Case Study: A Two-Helix Minibinder on a Bacterial Cytochrome c

The target is a cytochrome c from Cytophagales, a member of a family of heme proteins best known for carrying electrons. The sequence used here may be one domain of it.

Target sequence: MNRQTGAWIILVVFFLFACEGEKKKDRFGHLDYRTKIRLRQYLGEGKRLYEIHCANCHQADGAGLARLYPPLKNSDYLLANRQEVICGMRHGQKGEIIVNGIMYNMEMPPIPSITDLEIAEIATYIYTEFADSVHIVTLNDVADIMKNCDTSAK

The site is mostly helical. It runs from Y33 to L49 of the target, takes in L117, E118 and E121, and reaches W8 at one edge and T138 to N140 at another. Its surface is rich in charge: R34, R38, R40 and R48 are positive, while E45, E118 and E121 are negative. Between them lie greasier patches at I37 and L117.

The binder is a 66-residue minibinder with two helices joined by an acidic loop.

Starting design: NDDDEQLYILQYQFSQTRNIQIQLTEYLDKVDDDDDDDDDIDILYDILKILFIILSYLKYEIKKYQ

Predicted structure:
């Protein structure tokens, strides 16, 4: 088992090393090497997890659905309520909210078995893609926010 | 049947590769300092880049079984 897994990774690494021509996609060209690599990982996994857990309601483009599911794209609520958004991935969200002047009251369920790193990756994706805020939401940021979610209900 | 076995193998490979990515990400988030230079840490970022490429390939292959 271990040797087959190791051989698989080694073969893929060798193949990728031989011919990897990267397109010059410079949305993040001003960032240093380490930050670009972490951001691409967070966005890549964040997009995958968004498609799995979020897009059925909020849509792939973040536009939401009529008056049922609020938009994430260009959302004043998203920008103003970072802690509640992040807490909502773990605990769900109930009650009325106002997004861009429109009232929404559909319950958002929690994401089952989601980890703090996965929340960080989704949040990085959502804010970068839908709120034009290129910033890594880190594992530590999420862990700190999770300590305070109980106070948001009060 | 053969499609079910192939999908299972791809998902297993994805899970194992993602676990490595997770562990490396958690380590790099903990060694958040500027003194750590440098060559050894940059090697870990090179590995993280390779893991991202591998996971992107596996996502593409898995989608064929949607």
């Amino acid at each position: 088992m271990n040797r087959q897994t190791g051989a698989w990774i080694i073969l893929v690494v060798f193949f990728l090393f031989a011919c990897e021509g990267e397109k010059k996609k410079d949305r993040f060209g001003h960032l240093d090497y380490r930050t670009k690599i972490r951001l691409r990982q967070y966005l890549g996994e964040g997009k995958r997890l968004y498609e799995i857990h979020c897009a059925n309601c909020h849509q792939a483009d973040g536009a939401g659905l009529a008056r049922l599911y609020p938009p994430l794209k260009n959302s004043d609520y998203l920008l103003a309520n970072r802690q509640e958004v992040i807490c909502g991935m773990r605990h769900g969200q109930k009650g009325e909210i106002i997004v861009n002047g429109i009232m929404y009251n559909m319950e958002m369920p929690p994401i089952p078995s989601i980890t703090d790193l996965e929340i960080a990756e989704i949040a990085t994706y959502i804010y970068t893609e839908f709120a034009d805020s290129v910033h890594i939401v880190t594992l530590n940021d999420v862990a700190d926010i999770m300590k305070n979610c109980d106070t948001s209900a009060k | 049947n053969d499609d079910d076995e192939q999908l299972y193998i791809l998902q297993y490979q994805f899970s194992q590769t993602r676990n490595i990515q997770i562990q490396l990400t958690e380590y790099l988030d903990k060694v958040d300092d500027d003194d750590d230079d440098d060559d050894d840490i940059d090697i870990l970022y090179d590995i993280l880049k390779i893991l991202f490429i591998i996971l992107s390939y596996l996502k593409y292959e898995i989608k064929k079984y949607q």

On binder helix 1, F14 lies against target R48, R18 forms salt bridges with target E45 and E121, T25 hydrogen-bonds to target Q41, and D29 pairs with target R38. On binder helix 2, D42 forms a salt bridge with target R34, Y45 covers target R34, I37 and R38, F52 rests on target R40, and K59 pairs with target E45. Structures and binding outcomes alike are computed from predicted models; none of them is measured.

Each mutant is made from the current lead, which at first is the starting design.

1. The first mutant carries F52K, on binder helix 2. Computed binding goes down, and the starting design remains the current lead. F52 lies against target R40, and K52 still does. The contact survives but its character changes: an aromatic ring gives way to a positive chain beside a positive arginine, and like charges repel, which probably explains the loss.

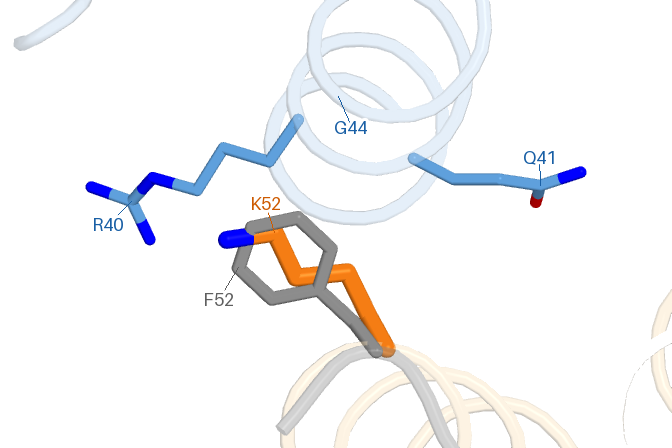
Close-up of F52K with target residues R40, Q41 and G44; the old side chain is gray, the new one orange and the target's residues blue. Dashes in these pictures mark polar contacts in a single prediction; the discussion ignores those that don't recur across predictions.

2. Y45F removes a single hydroxyl group from the middle of binder helix 2. Computed binding goes down sharply, so the lead is unchanged. Y45 covers target R34, I37 and R38, whereas the mutant has no dependable predicted placement on the target. Since the ring is kept, the polar hydroxyl seems to matter among these arginines, although the lead's model shows no hydrogen bond from it here.

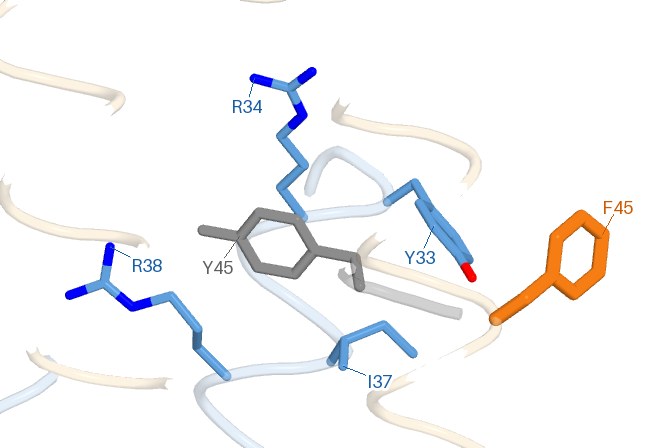
Close-up of Y45F laid onto the earlier design's pose, with target residues Y33, R34, I37 and R38.

3. In I53N, a greasy side chain on binder helix 2 becomes a polar one. Computed binding stays level, and the lead is kept. I53 has no lasting contact with the target, and N53 only grazes target L16. With so little at stake on either side of the swap, a flat result is unsurprising.

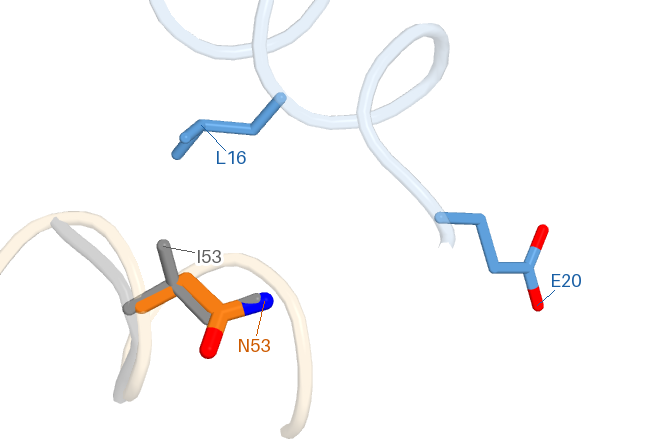
Close-up of I53N with target residues L16 and E20.

4. The mutation D29Q replaces an acid on binder helix 1 with a neutral amide. Computed binding goes up, and this mutant becomes the current lead. D29 forms a salt bridge with target R38 and a hydrogen bond to target Y42; Q29 gives up both and lies against target L139 and N140. Meanwhile binder D32 takes up a salt bridge with R38, and the backbone of binder L28 hydrogen-bonds to it. The likely benefit is that R38 keeps an acidic partner while position 29 gains new contacts.

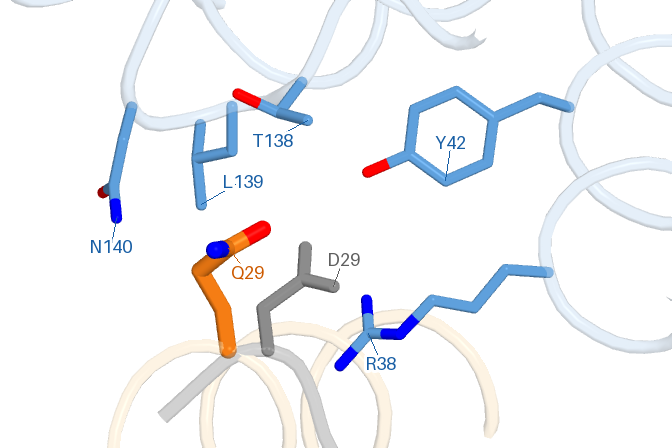
Close-up of D29Q with target residues R38, Y42, T138, L139 and N140.

5. R18F exchanges a positive side chain on binder helix 1 for an aromatic, uncharged one. Down goes computed binding, by a wide margin, and the D29Q mutant stays in the lead. R18 lies against target E45 and forms salt bridges with E45 and E121, despite having target R48 nearby. F18 cannot form salt bridges, and the model no longer places the binder with confidence. Two acids left without their positive partner are the probable cause.

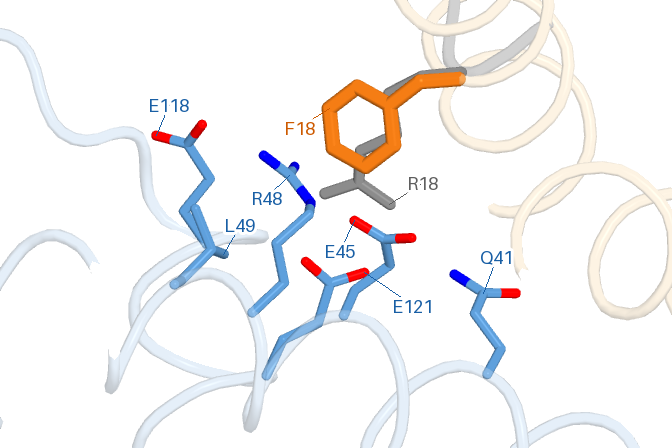
Close-up of R18F laid onto the earlier design's pose, with target residues Q41, E45, R48, L49, E118 and E121.

6. D32E lengthens an acid on binder helix 1 by one carbon without altering its charge. Computed binding goes up again, and the lead now carries D29Q+D32E. Both D32 and E32 form a salt bridge with target R38, so the contacts themselves do not account for the gain. The longer chain may simply suit this pairing better.

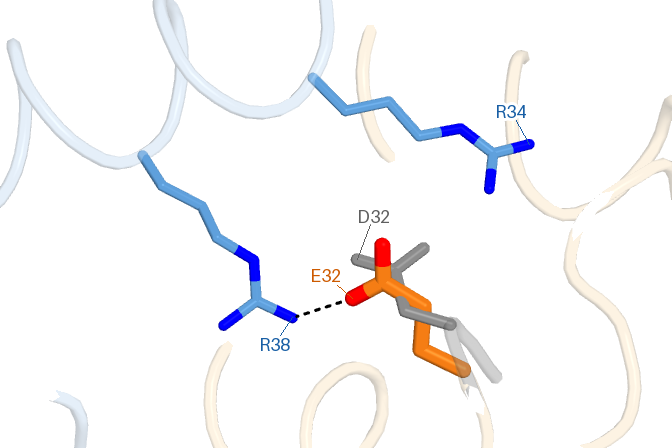
Close-up of D32E with target residues R34 and R38.

7. With E32M, the same position receives a side chain of similar length but no charge. Computed binding goes down steeply, and E32 stays in the lead. The salt bridge to target R38 is no longer possible, and the mutant's predicted pose is unreliable. Because length is roughly preserved, the missing negative charge is the likeliest reason.

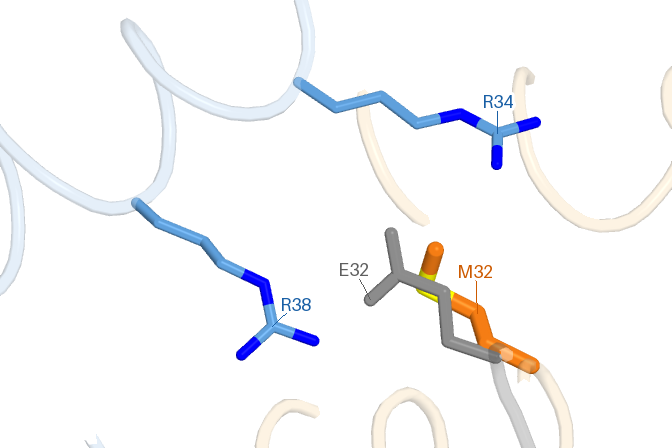
Close-up of E32M laid onto the earlier design's pose, with target residues R34 and R38.

8. K59Q neutralizes a lysine toward the end of binder helix 2. Computed binding is essentially unmoved, and the current lead does not change. K59 forms a salt bridge with target E45, hydrogen-bonds to the backbone of target G44 and lies along target R48; Q59 keeps only the contact with R48. Elsewhere, binder K63 picks up a salt bridge with target E51, which may offset what is lost.

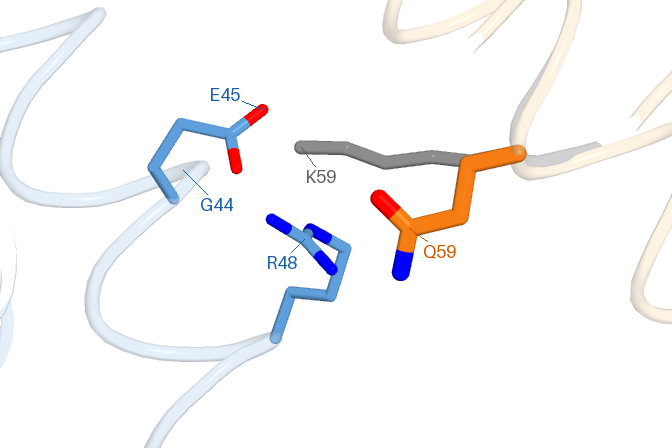
Close-up of K59Q with target residues G44, E45 and R48.

9. Q6I places a greasy side chain near the start of binder helix 1. No real change in computed binding follows, and the lead is retained. Neither Q6 nor I6 has a lasting contact with the target, so the position appears to lie outside the working interface.

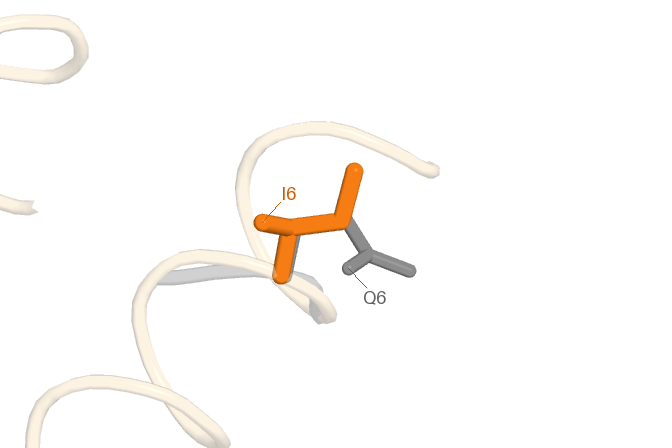
Close-up of Q6I, with the old binder laid onto the new pose; no target residue is close enough to be drawn.

10. F14H swaps one aromatic ring on binder helix 1 for a smaller, more polar one. The mutant's computed binding goes down sharply, leaving the lead as it was. F14 rests against target R48, while H14 comes with no trustworthy pose. Being aromatic is evidently not enough here; the larger, less polar ring of phenylalanine seems to suit the spot better.

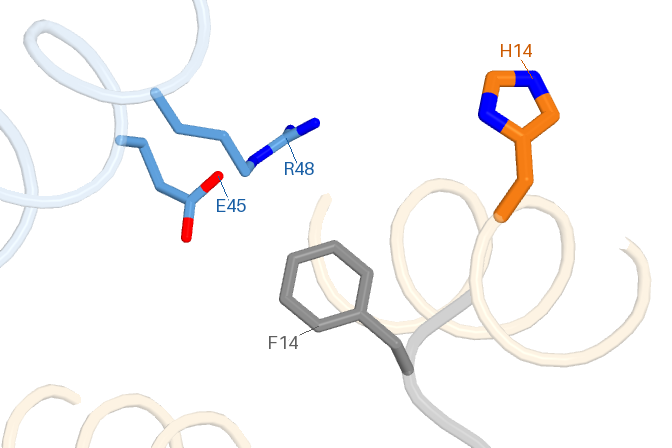
Close-up of F14H laid onto the earlier design's pose, with target residues E45 and R48.

11. Y45I returns to the center of binder helix 2, this time removing ring and hydroxyl together. Computed binding goes down by a large amount, and Y45 is kept. In the current lead, Y45 covers target R34, I37 and R38 and also hydrogen-bonds to R38. Isoleucine can cover a greasy neighbor but cannot make that hydrogen bond, and the predicted pose is lost. Together with Y45F, this suggests that greasiness alone does not satisfy the position.

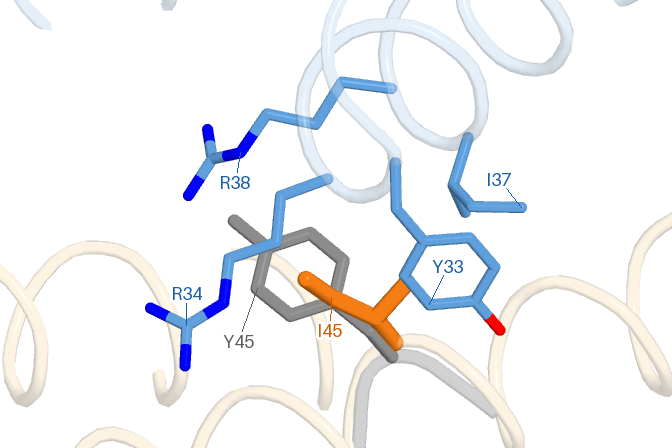
Close-up of Y45I laid onto the earlier design's pose, with target residues Y33, R34, I37 and R38.

12. K59Y puts a bulky aromatic residue where K59Q put a small amide. Computed binding goes down heavily, and the lead stands. Y59 still lies against target R48 and gains a hydrogen bond to target E51, but it loses the links to E45 and the G44 backbone. Glutamine loses those links too without a penalty, so they cannot be the whole story; the size of the ring may be the problem.

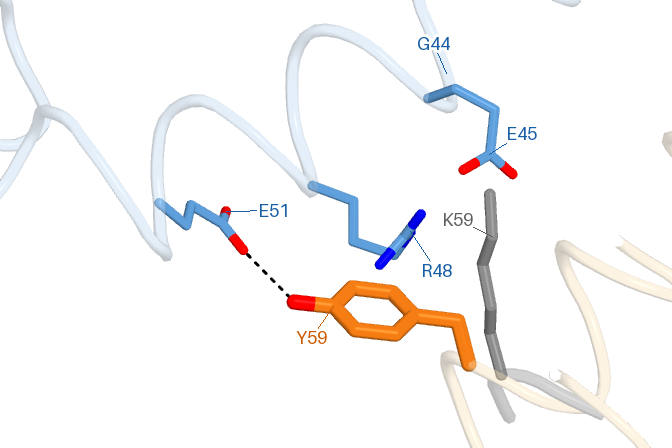
Close-up of K59Y with target residues G44, E45, R48 and E51.

13. T25H introduces a larger, ring-bearing side chain in the middle of binder helix 1. Here computed binding goes down a long way, and T25 remains. T25 hydrogen-bonds to target Q41 and touches target L117; H25 lies against Q41, Y42 and L117 but lacks the hydrogen bond. Binder Q21 and L48 form new hydrogen bonds to Q41, L48 through its backbone, while binder Y45 loses its bond to target R38. The extra bulk may disturb its neighbors, though the contact changes are mixed.

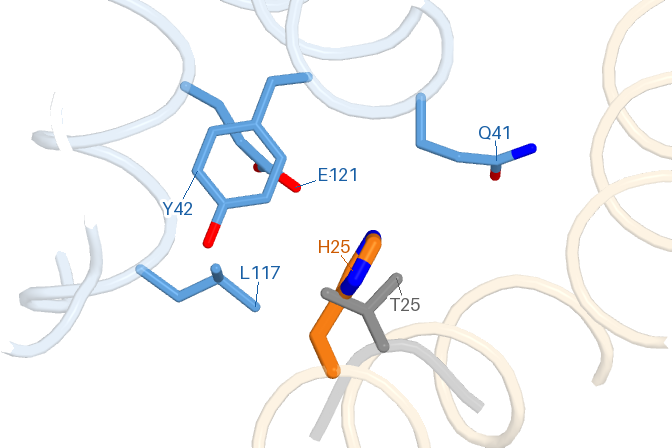
Close-up of T25H with target residues Q41, Y42, L117 and E121.

14. F14I keeps position 14 greasy but takes away the ring. Computed binding goes down, less severely than with F14H, and the lead is unchanged. I14 has no lasting contact with the target, and binder K59 loses its hydrogen bond to the backbone of target G44. A flat aromatic ring probably covers the R48 side chain better than a branched aliphatic one.

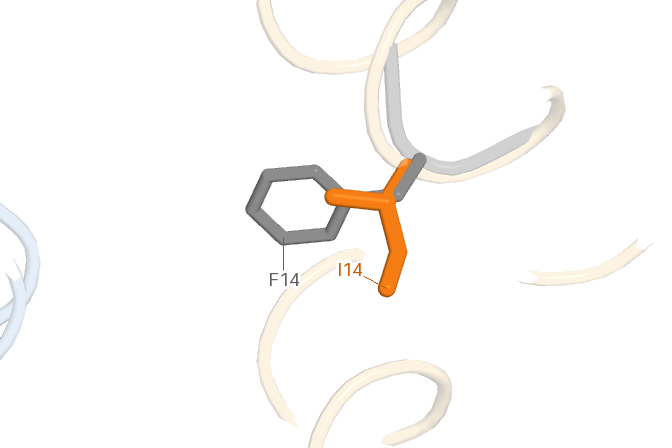
Close-up of F14I, with the old binder laid onto the new pose; no target residue is close enough to be drawn.

15. R18Y tests an aromatic residue with a hydroxyl at position 18. A steep drop in computed binding results, and R18 stays. The model offers no convincing placement for the mutant. Tyrosine adds polarity that phenylalanine lacks, yet it still brings no positive charge to target E45 and E121, the likely shortfall.

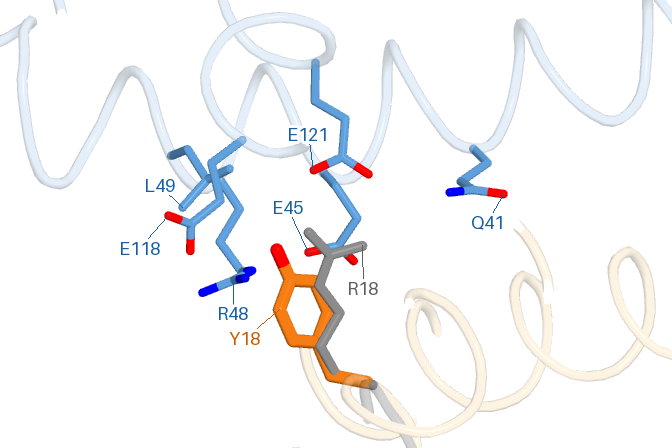
Close-up of R18Y laid onto the earlier design's pose, with target residues Q41, E45, R48, L49, E118 and E121.

16. D36N neutralizes one acid in the binder's loop. Computed binding holds steady, so the lead does not move. D36 makes only passing contact with target R34, whereas N36 forms a hydrogen bond to R34 through its backbone. That gain brings no visible benefit, perhaps because binder D42 already pairs with R34.

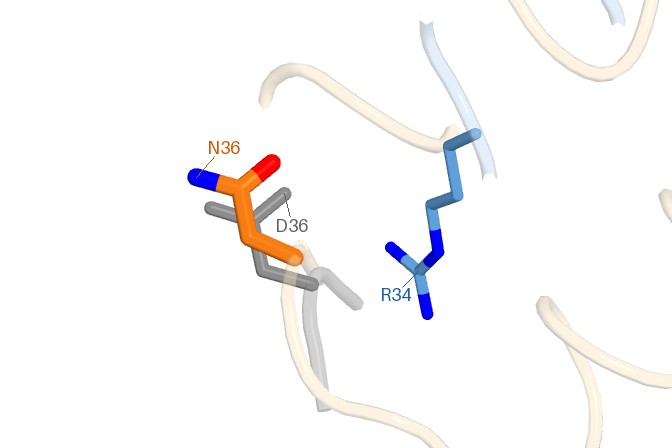
Close-up of D36N with target residue R34.

17. R18W brings the largest aromatic side chain to position 18. Computed binding goes down drastically, and the lead keeps its arginine. As with phenylalanine and tyrosine, the salt bridges to target E45 and E121 are unavailable and no reliable pose emerges. Added surface does not appear to make up for the absent charge.

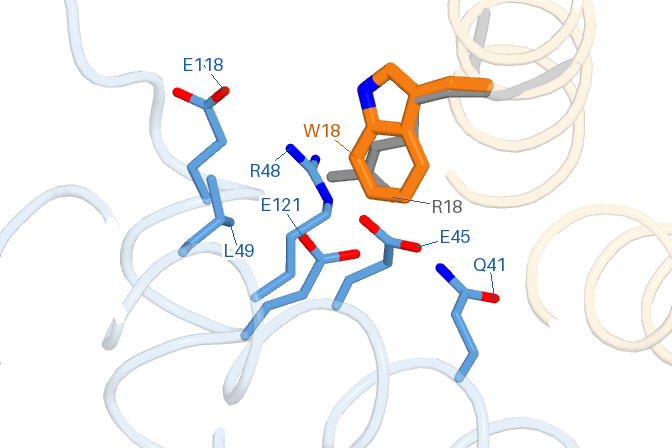
Close-up of R18W laid onto the earlier design's pose, with target residues Q41, E45, R48, L49, E118 and E121.

18. F14Y adds a hydroxyl to the ring on binder helix 1. Computed binding is about the same, and F14 is kept. Y14 still rests on target R48 and adds hydrogen bonds to target E45 and R48. These extra bonds bring no clear gain, but the ring is preserved, which fits the milder outcome.

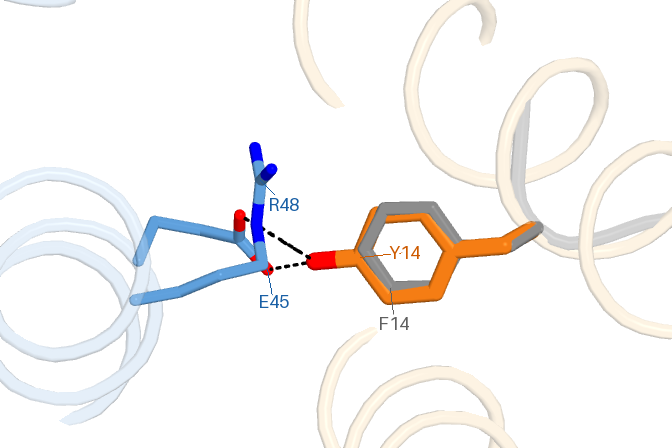
Close-up of F14Y with target residues E45 and R48.

The overall best is the D29Q+D32E mutant, whose computed binding is far above that of the starting design. Each mutation raised it in its own step.

Final design: NDDDEQLYILQYQFSQTRNIQIQLTEYLQKVEDDDDDDDDIDILYDILKILFIILSYLKYEIKKYQ

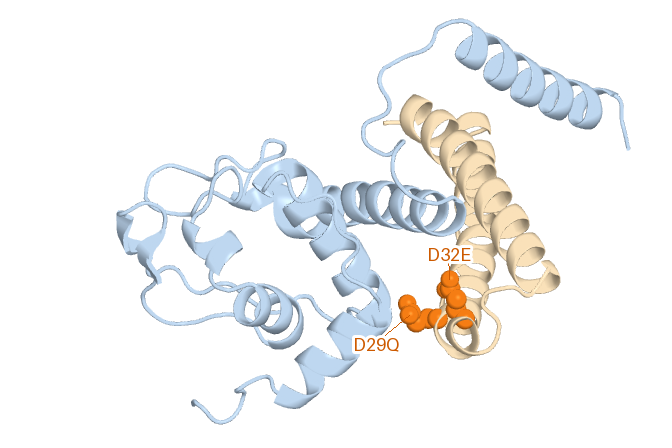
The whole final complex, with the target pale blue, the binder pale orange, and the side chains that differ from the start as orange spheres.

What this target wants from a binder, as far as the predictions show, is charge matched to charge, with aromatic rings at a few fixed points. Position 18 favors arginine facing target E45 and E121; three uncharged aromatics all fare badly there. Position 32 favors an acid facing target R38, glutamate over aspartate, and an uncharged methionine is strongly disfavored. At position 29, glutamine is predicted to do better than aspartate, with R38 still served by the acid at 32.

Position 45 favors tyrosine, ring and hydroxyl together, over target R34, I37 and R38. Position 14 favors a phenylalanine or tyrosine ring against target R48, over histidine or isoleucine. Position 52 favors phenylalanine over lysine beside target R40, and position 25 favors small, polar threonine over histidine near target Q41. Position 59 tolerates lysine or glutamine but not tyrosine.

Positions 6, 36 and 53 show little effect in the single swaps tried, so they look like poor places to seek gains. The predictions advise against removing a charge that has an opposite partner on the target, placing a positive chain beside target R40, and assuming that an extra hydrogen bond or a larger ring will improve binding.